# Redesigning a minibinder against a Magnetococcus anti-sigma-factor antagonist

The surface this binder covers is mostly helical, with leucine, isoleucine, valine and alanine side chains set among polar and charged ones. It belongs to an anti-sigma-factor antagonist from Magnetococcus, and a 91-residue minibinder lies across it. All structures and binding outcomes here are computed, not measured.

Target: MFELHVEGSSARLQLTGDLTIQQAAELKESCVQAVQSGDSLVLNLSGVTRIDLAGLQILCAMHRALVDEGKSLTLQGEIPKPFKETVHIAGFQGCLSADQTRLWK

Starting binder: MTEETKRRIVEMAERYVEAGGKEQLELLDEMPPTEVEVIFWKAAQIYIAARRGLLDEEELEDDEEFFESLEEELSPETLERLREFVKALAQ

The two are predicted to dock like this:
């Protein structure tokens, strides 16, 4: 379940369940909407149960799109262990930490 | 994986590496449909970015960890195919 909530210039994207190749189209659409919805995005990953390389590439592309537009990304909630392991193994730490933080180290 | 599919993956990787973040999101509509193909796509992205001098030291270290992890995740046959694929990119 992917829920986007917009309040003024701020957006919050709540991601729950699997973020795999099977959800790629729905996840990508949610990320596109999130990038367009404000100057700052709060991303909550605490409900994510699985993620693969496809899911990570989509989230990284969203992050780069925000940075390219001078917008911010902030993580809210606990980062699930499967997510941390996938980020490390997949070599995406630099993408998600570009200029903002090293969020998945 | 067919030669046509490999060629398409390389073409998509070249476009992806050159794109800005907004364009990268749009290019995800063309993401390969299987997990193995997405792995090959990532490997192509890494190689192309490295050849173009687009990676810093931290990114190069992350990429080494990616390839090391695949030795645990992939069958020997798939790993051999991936190594052949990457070697062909070096040509």
């Amino acid at each position: 379940m992917f829920e986007l909530h917009v309040e003024g210039s701020s957006a919050r994207l709540q991601l729950t369940g699997d973020l795999t190749i099977q959800q790629a189209a729905e996840l990508k659409e949610s990320c596109v909407q999130a990038v367009q919805s404000g100057d700052s995005l709060v991303l909550n990953l605490s409900g994510v149960t699985r993620i693969d390389l496809a899911g990570l590439q989509i989230l990284c592309a969203m992050h780069r799109a925000l940075v390219d537009e001078g917008k911010s990304l902030t993580l809210q909630g606990e980062i699930p262990k499967p997510f941390k392991e996938t980020v490390h193994i997949a070599g995406f730490q630099g993408c998600l930490s570009a200029d903002q933080t090293r969020l998945w180290k | 994986m067919t030669e046509e599919t490999k060629r398409r993956i390389v073409e998509m990787a070249e476009r992806y590496v050159e794109a800005g973040g907004k364009e990268q999101l749009e290019l995800l509509d063309e993401m390969p449909p299987t997990e193995v193909e997405v792995i090959f796509w990532k490997a192509a992205q890494i190689y192309i970015a490295a050849r173009r001098g687009l990676l810093d030291e931290e990114e190069l270290e992350d990429d080494e960890e990616f390839f090391e992890s695949l030795e645990e995740e992939l069958s020997p046959e798939t790993l051999e195919r991936l190594r052949e694929f990457v070697k062909a990119l070096a040509q």

In the starting model, the binder's second helix rests Leu25 and Leu28 on a patch that includes the target's Val32, Ile58 and Ala61. Its third helix covers target Leu53 and Gln57, and its fourth runs along target Ile89 to Gly91. Each round makes substitutions in the running best and is compared with it.

## Round 1: Q24S + L25W

This pair is predicted to bind far more weakly. In the second helix, Ser24 loses the hydrogen bond that Gln24 makes to target Arg64. Trp25 keeps the leucine's partners and adds target Lys28 and Ala65, so a wider footprint does not guarantee a gain. Either substitution could be responsible.

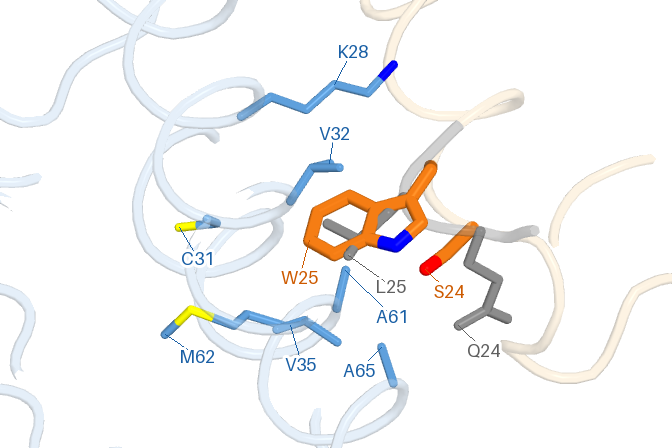
Q24S + L25W near target Lys28, Val32, Ala61 and Met62, with old side chains gray, new ones orange and target residues blue. Each close-up shows one of several predicted models, with close polar atoms joined by dashes; some don't hold up in repeat predictions, and the text doesn't count them.

## Round 2: L28R + D62F

Predicted binding is again much weaker. Arg28 keeps the leucine's contacts but brings a positive charge beside target Lys28. In the fourth helix, Phe62 gives up the aspartate's contact with target Gly91 and only grazes His88 and Ile89. Binder Ser69 also loses its hydrogen bond to the target backbone.

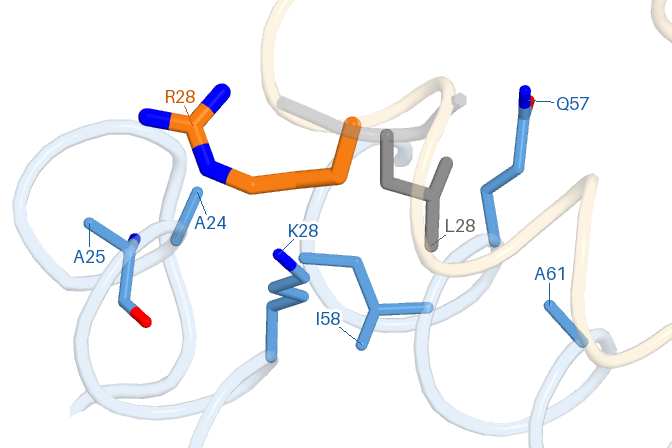
L28R beside target Ala24, Lys28 and Ile58.

## Round 3: E59D + E65K

The variant is predicted to bind more tightly and becomes the running best. Both sites are in the fourth helix. Position 59 has no stable target contact before or after, and position 65 only brushes target His88 and Ile89. Between them, binder Asp62 gains packing against target Phe92 and a hydrogen bond to the Gln93 backbone. Perhaps removing some negative charge helps this acidic helix settle, though the two substitutions cannot be separated.

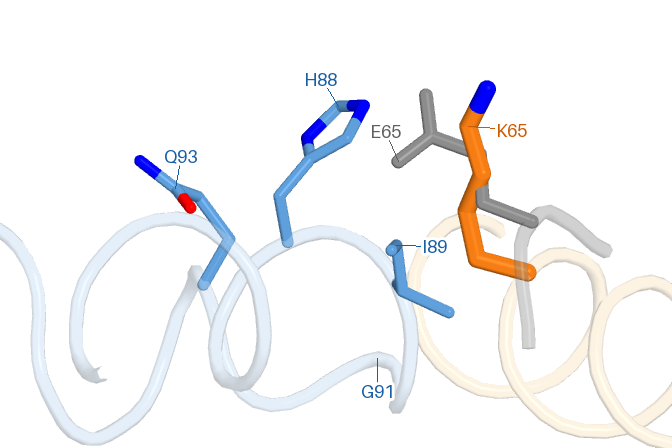
E65K near target His88, Ile89, Gly91 and Gln93.

## Round 4: W41F

With this substitution the design is predicted to bind more tightly, and it is carried forward. Trp41, in the third helix, hardly reaches target Gln57, whereas Phe41 packs against it. The smaller ring seems to fit better here, even though binder Leu25 loses target Cys31 and binder Met31 loses target Ile21.

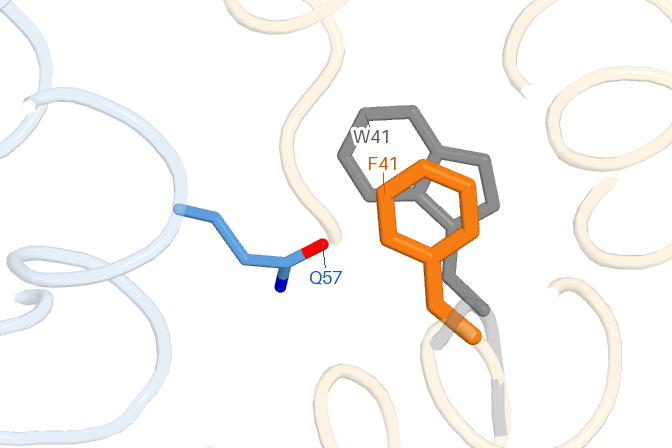
W41F beside target Gln57.

## Round 5: M31L + Q45T

Together these are predicted to weaken binding greatly. Met31, in the loop after the second helix, now touches target Ala54 and Ile58; leucine reaches only Ala54. Thr45, in the third helix, loses the glutamine's hydrogen bond to target Gln57. Both replacements have less reach, which may be the problem. Binder Asp62 also leaves target Phe92 and Gln93, forming a salt bridge with Arg102.

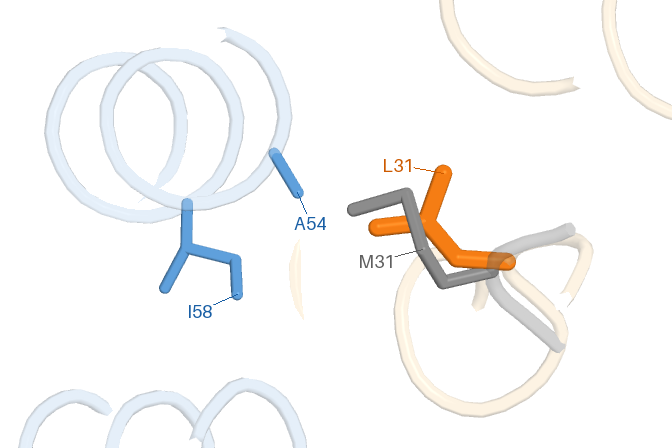
M31L beside target Ala54 and Ile58.

## Round 6: E35Q + F41Y

The prediction is for much weaker binding. Gln35 removes a like-charge approach between the third helix and target Asp52, which ought to help. Tyr41, however, loses the phenylalanine's packing on target Gln57, the binder shifts, and its Asp62 releases target Phe92 and Gln93. Neither the added hydroxyl nor the lost charge can be singled out.

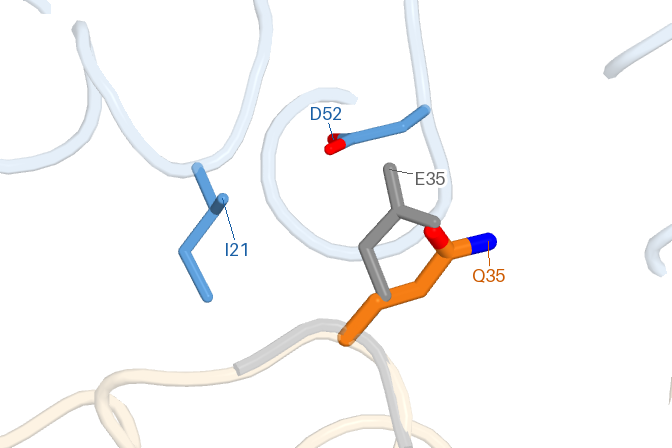
E35Q near target Ile21 and Asp52.

## Round 7: Y16E + M31L

This combination is predicted to bind far more weakly. Tyr16, in the first helix, lightly touches target Gln57 and Ala61, while glutamate merely skims Arg64. Leu31 again misses target Ile58. That recurring loss casts suspicion on the leucine, but it has a partner substitution both times.

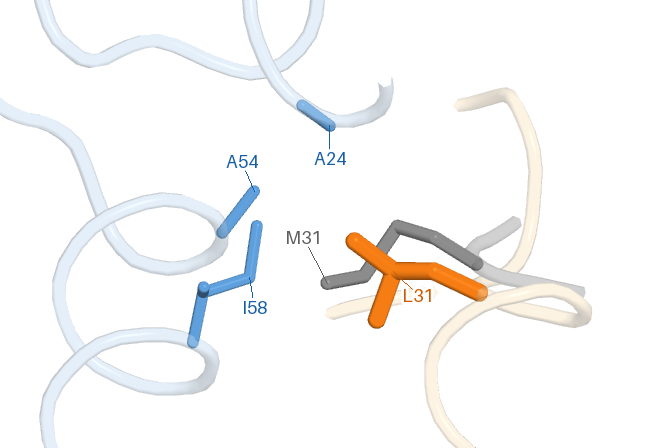
M31L near target Ala24, Ala54 and Ile58.

## Round 8: I39V

Removing a single methylene gives much weaker predicted binding. Ile39, in the third helix, makes only glancing contact with target Leu53, and valine makes none that persists. The binder moves, taking its Met31 off target Ala54 and Ile58. So small a local loss hardly explains the result; the isoleucine may help position the helix.

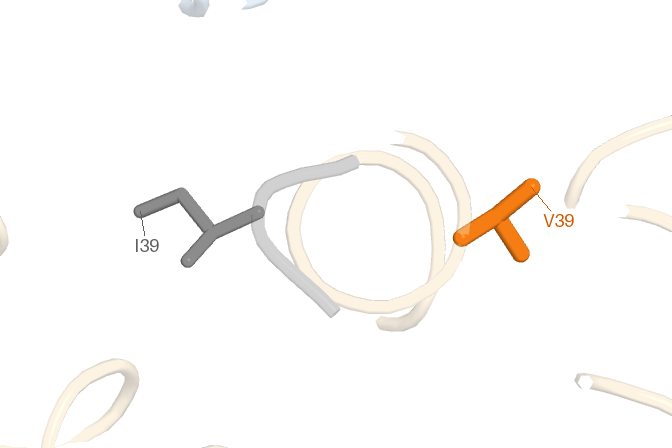
I39V, with the old binder laid onto the new pose and no target residue close enough to draw.

## Round 9: G20Y + K65A

Binding is predicted to be far weaker. Gly20 sits in the loop before the second helix, near target Arg64 and Asp68, while tyrosine there just brushes Gln57. The pose shifts and binder Gly21 loses its backbone hydrogen bond to target Asp68, so the turn may need glycine's flexibility. Ala65 also forfeits the packing on target His88 that Lys65 makes in the running best.

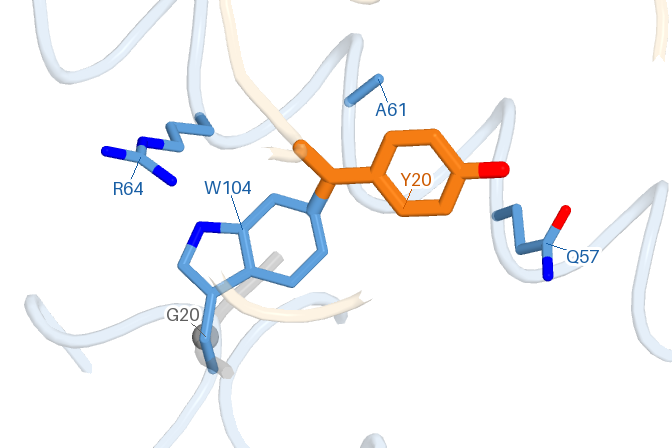
G20Y near target Gln57, Ala61 and Arg64, with the old binder laid onto the new pose.

## Round 10: F41I

Isoleucine here is predicted to bind much more weakly. It fails to pack on target Gln57, binder Gln45 loses its hydrogen bond to that residue, and binder Met31 leaves target Ala54 and Ile58. Hydrophobicity alone appears insufficient: a flat ring of phenylalanine's size probably suits the site better than a branched chain.

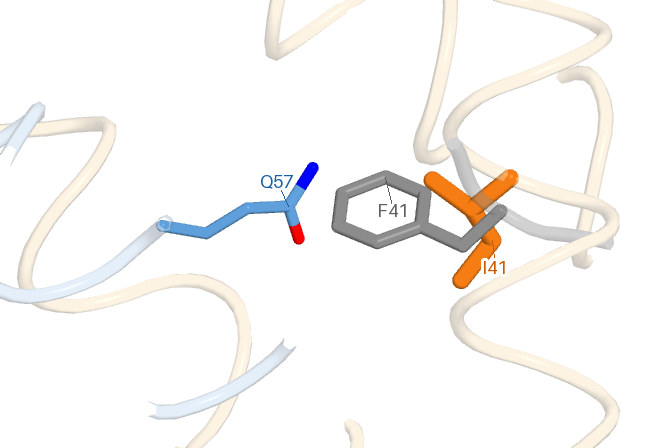
F41I beside target Gln57.

## Round 11: L27I + E58D

The pair is predicted to bind more tightly and becomes the new running best. Position 27, in the second helix, has no lasting target contact with either side chain. In the fourth helix, Glu58 lies against target Gly94, whereas Asp58 only grazes Arg102. These contacts do not explain the gain.

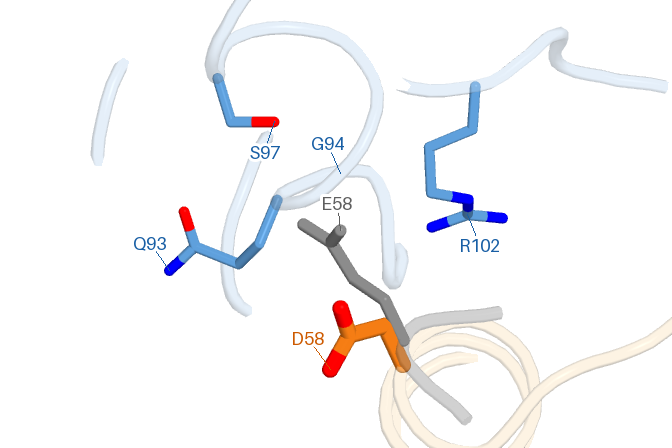
E58D near target Gln93, Gly94 and Arg102.

## Round 12: K22F

Predicted binding is essentially unchanged, so Lys22 stays. The lysine, in the second helix, scarcely touches target Ala65, while phenylalanine packs against Val32, Val35 and Gln36. Extra hydrophobic contact at this edge brings no evident benefit.

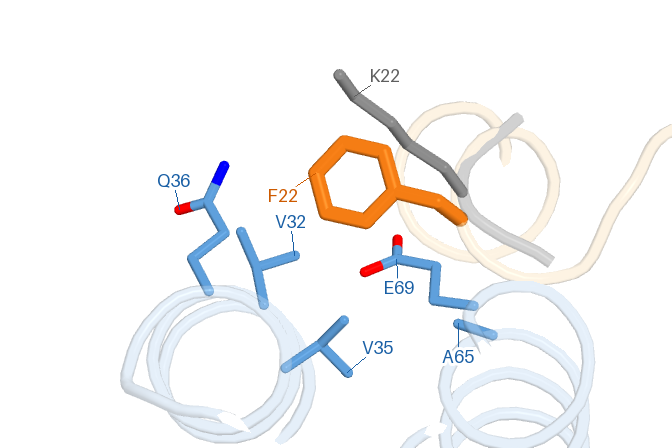
K22F beside target Val32, Val35 and Gln36.

## Round 13: T34I

This variant is predicted to bind far more weakly. Thr34, in the loop entering the third helix, brushes target Ile21, and isoleucine loses even that. The binder shifts, with its Leu25 leaving target Lys28 and its Met31 leaving Ala54 and Ile58. Threonine may shape the start of the helix through its hydroxyl, which isoleucine lacks.

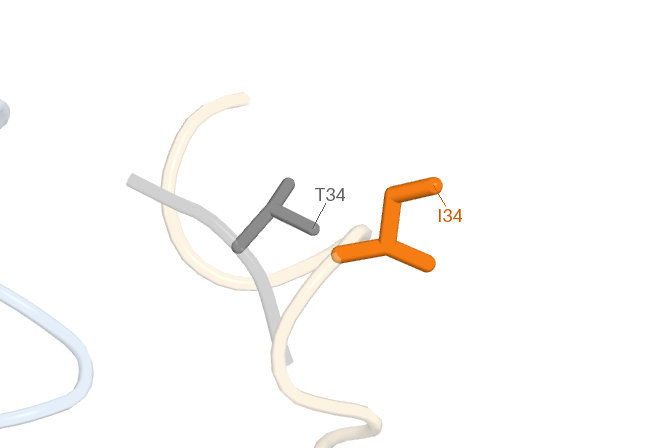
T34I, with the old binder laid onto the new pose and no target residue near enough to draw.

## Round 14: L28R

On its own, L28R is predicted to bind more weakly. Arginine keeps the leucine's contact with target Ile58, adds Ala54 and hydrogen-bonds to Gln57. Meanwhile binder Met31 loses target Ala54 and Ile58, and binder Gln45 loses its bond to Gln57. The long, charged side chain seems to displace its neighbours from their partners.

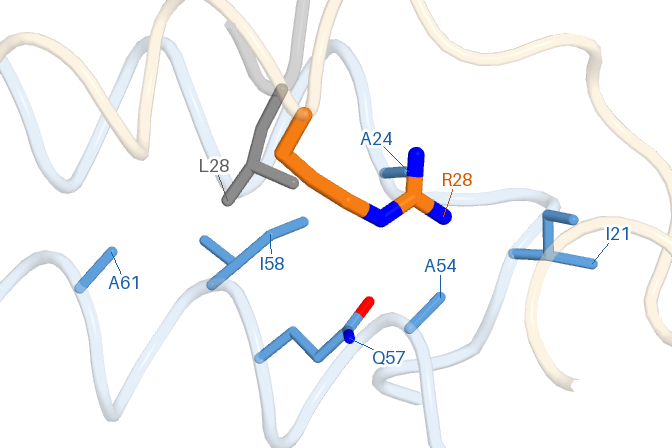
L28R among target Ala54, Gln57 and Ile58.

## Round 15: L25A + F41I

The outcome is much weaker predicted binding. Leu25 normally sits against target Lys28, Val32 and Ala61, and Phe41 against Gln57. With both trimmed, the binder has no reliable modelled placement, so new contacts cannot be read. F41I is already costly alone, leaving the alanine's share unknown.

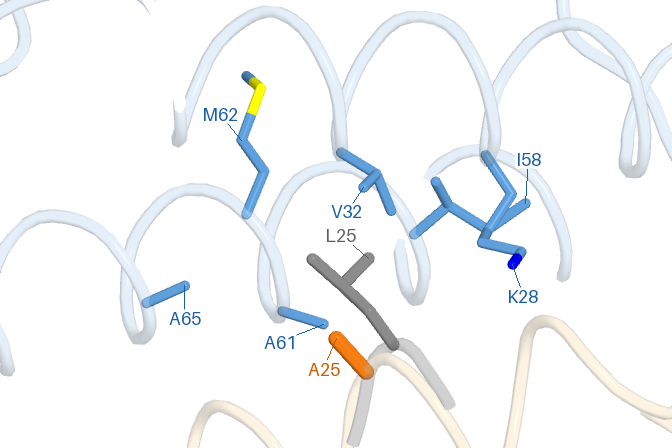
L25A near target Lys28, Val32 and Ala61, with the variant laid onto the earlier design's pose.

## Round 16: K22H + V38F

These substitutions are predicted to weaken binding sharply. His22 gains packing on target Val35 and Ala65 and a hydrogen bond to Glu69. In the third helix, Phe38 keeps the valine's contacts with target Leu53 and Ala54 and adds Ile21. Yet binder Met31 again loses target Ala54 and Ile58. Crowding by the ring is plausible, though the histidine may contribute.

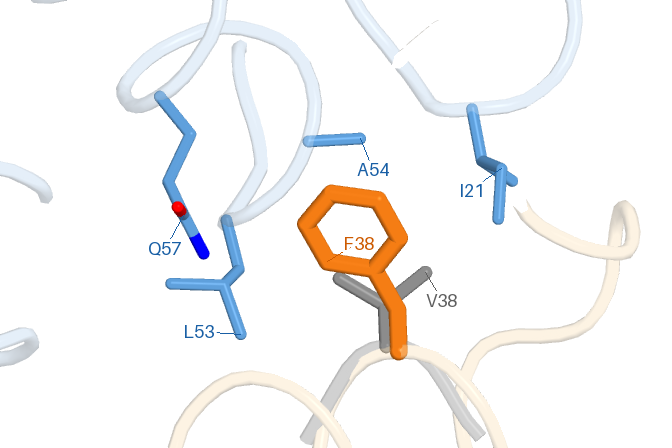
V38F beside target Ile21, Leu53 and Ala54.

## Round 17: L25K

Lysine is predicted to bind far more weakly, and the model no longer settles on a dependable arrangement. The substitution would put a positive charge against target Val32 and Ala61, next to Lys28. This site probably needs a nonpolar side chain of about leucine's size.

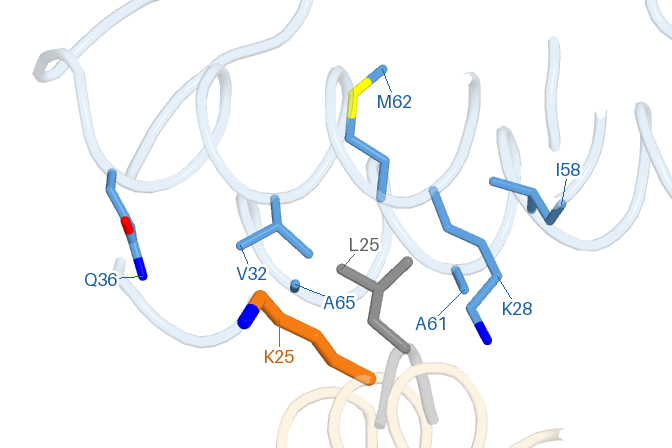
L25K near target Lys28, Val32 and Ala61.

## Round 18: I39V + F41W

Here too, predicted binding is much weaker, and the binder's position is uncertain. In the running best, Ile39 packs on target Leu53 and Phe41 on Gln57. Valine and tryptophan each fare worse than those residues when compared singly, so the combined result is consistent.

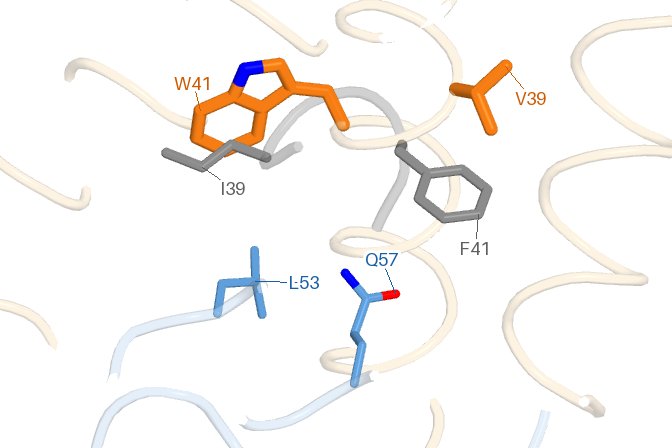
I39V + F41W near target Leu53 and Gln57, with the variant laid onto the earlier design's pose.

## Round 19: Q24V + M31F

The pair is predicted to bind more weakly. Val24 packs on target Ala61 and Arg64 but cannot make the glutamine's hydrogen bond. Phe31 retains target Ala54 and Ile58 and adds Ala24 and Gln57, while binder Lys42 loses target Leu53. The added packing apparently does not repay the losses.

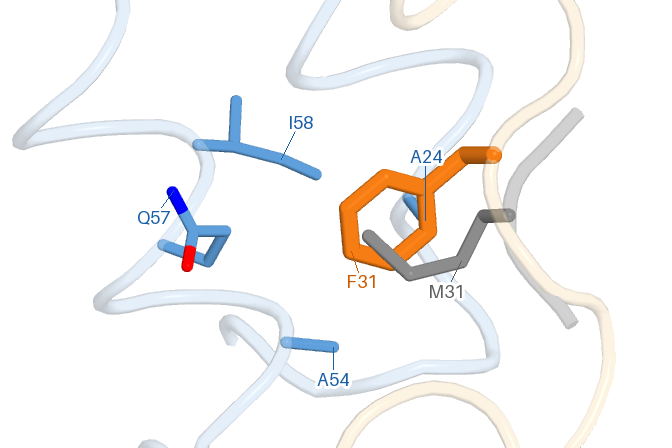
M31F among target Ala24, Ala54, Gln57 and Ile58.

## The final design

The best design is the one from round 11, carrying L27I + W41F + E58D + E59D + E65K. It is predicted to bind far more tightly than the starting binder, with a confidently modelled interface.

Final binder: MTEETKRRIVEMAERYVEAGGKEQLEILDEMPPTEVEVIFFKAAQIYIAARRGLLDEDDLEDDEKFFESLEEELSPETLERLREFVKALAQ

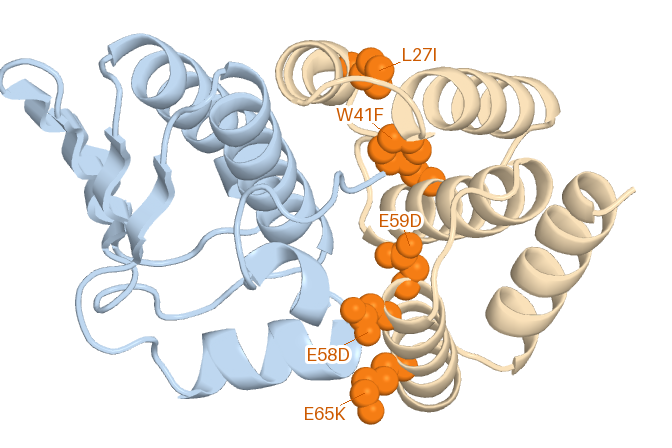
The final complex, with the target pale blue, the binder pale orange and side chains that differ from the start as orange spheres.

## What this target wants

The predictions favor moderately sized nonpolar side chains over the target's hydrophobic surface. Binder Leu25 covers target Val32 and Ala61, Leu28 covers Ile58, and the flexible Met31 spans Ala54 and Ile58. Binder Val38, Ile39, Lys42 and Phe66 gather around target Leu53. Against target Gln57, the preferred arrangement is phenylalanine at binder position 41, with Gln45 supplying a hydrogen bond.

Around this core, the models favor keeping the polar links. Binder Gly21 bonds through its backbone to target Asp68, and Gln24 bonds to Arg64. Binder Asp29 and Asp59 form salt bridges with target Lys28 and Lys105, respectively, and binder Asp62 bonds to the backbone of target Gln93 and Gly94. Binder Lys65 rests on target His88.

The predictions argue against positive charge at binder positions 25 and 28, and against shortening Ile39 or making Thr34 nonpolar, even though both lie at the margin. They also discourage adding bulk simply to touch more of the target: several such variants gain contacts while pulling Met31 away from its partners, and are predicted to bind more weakly.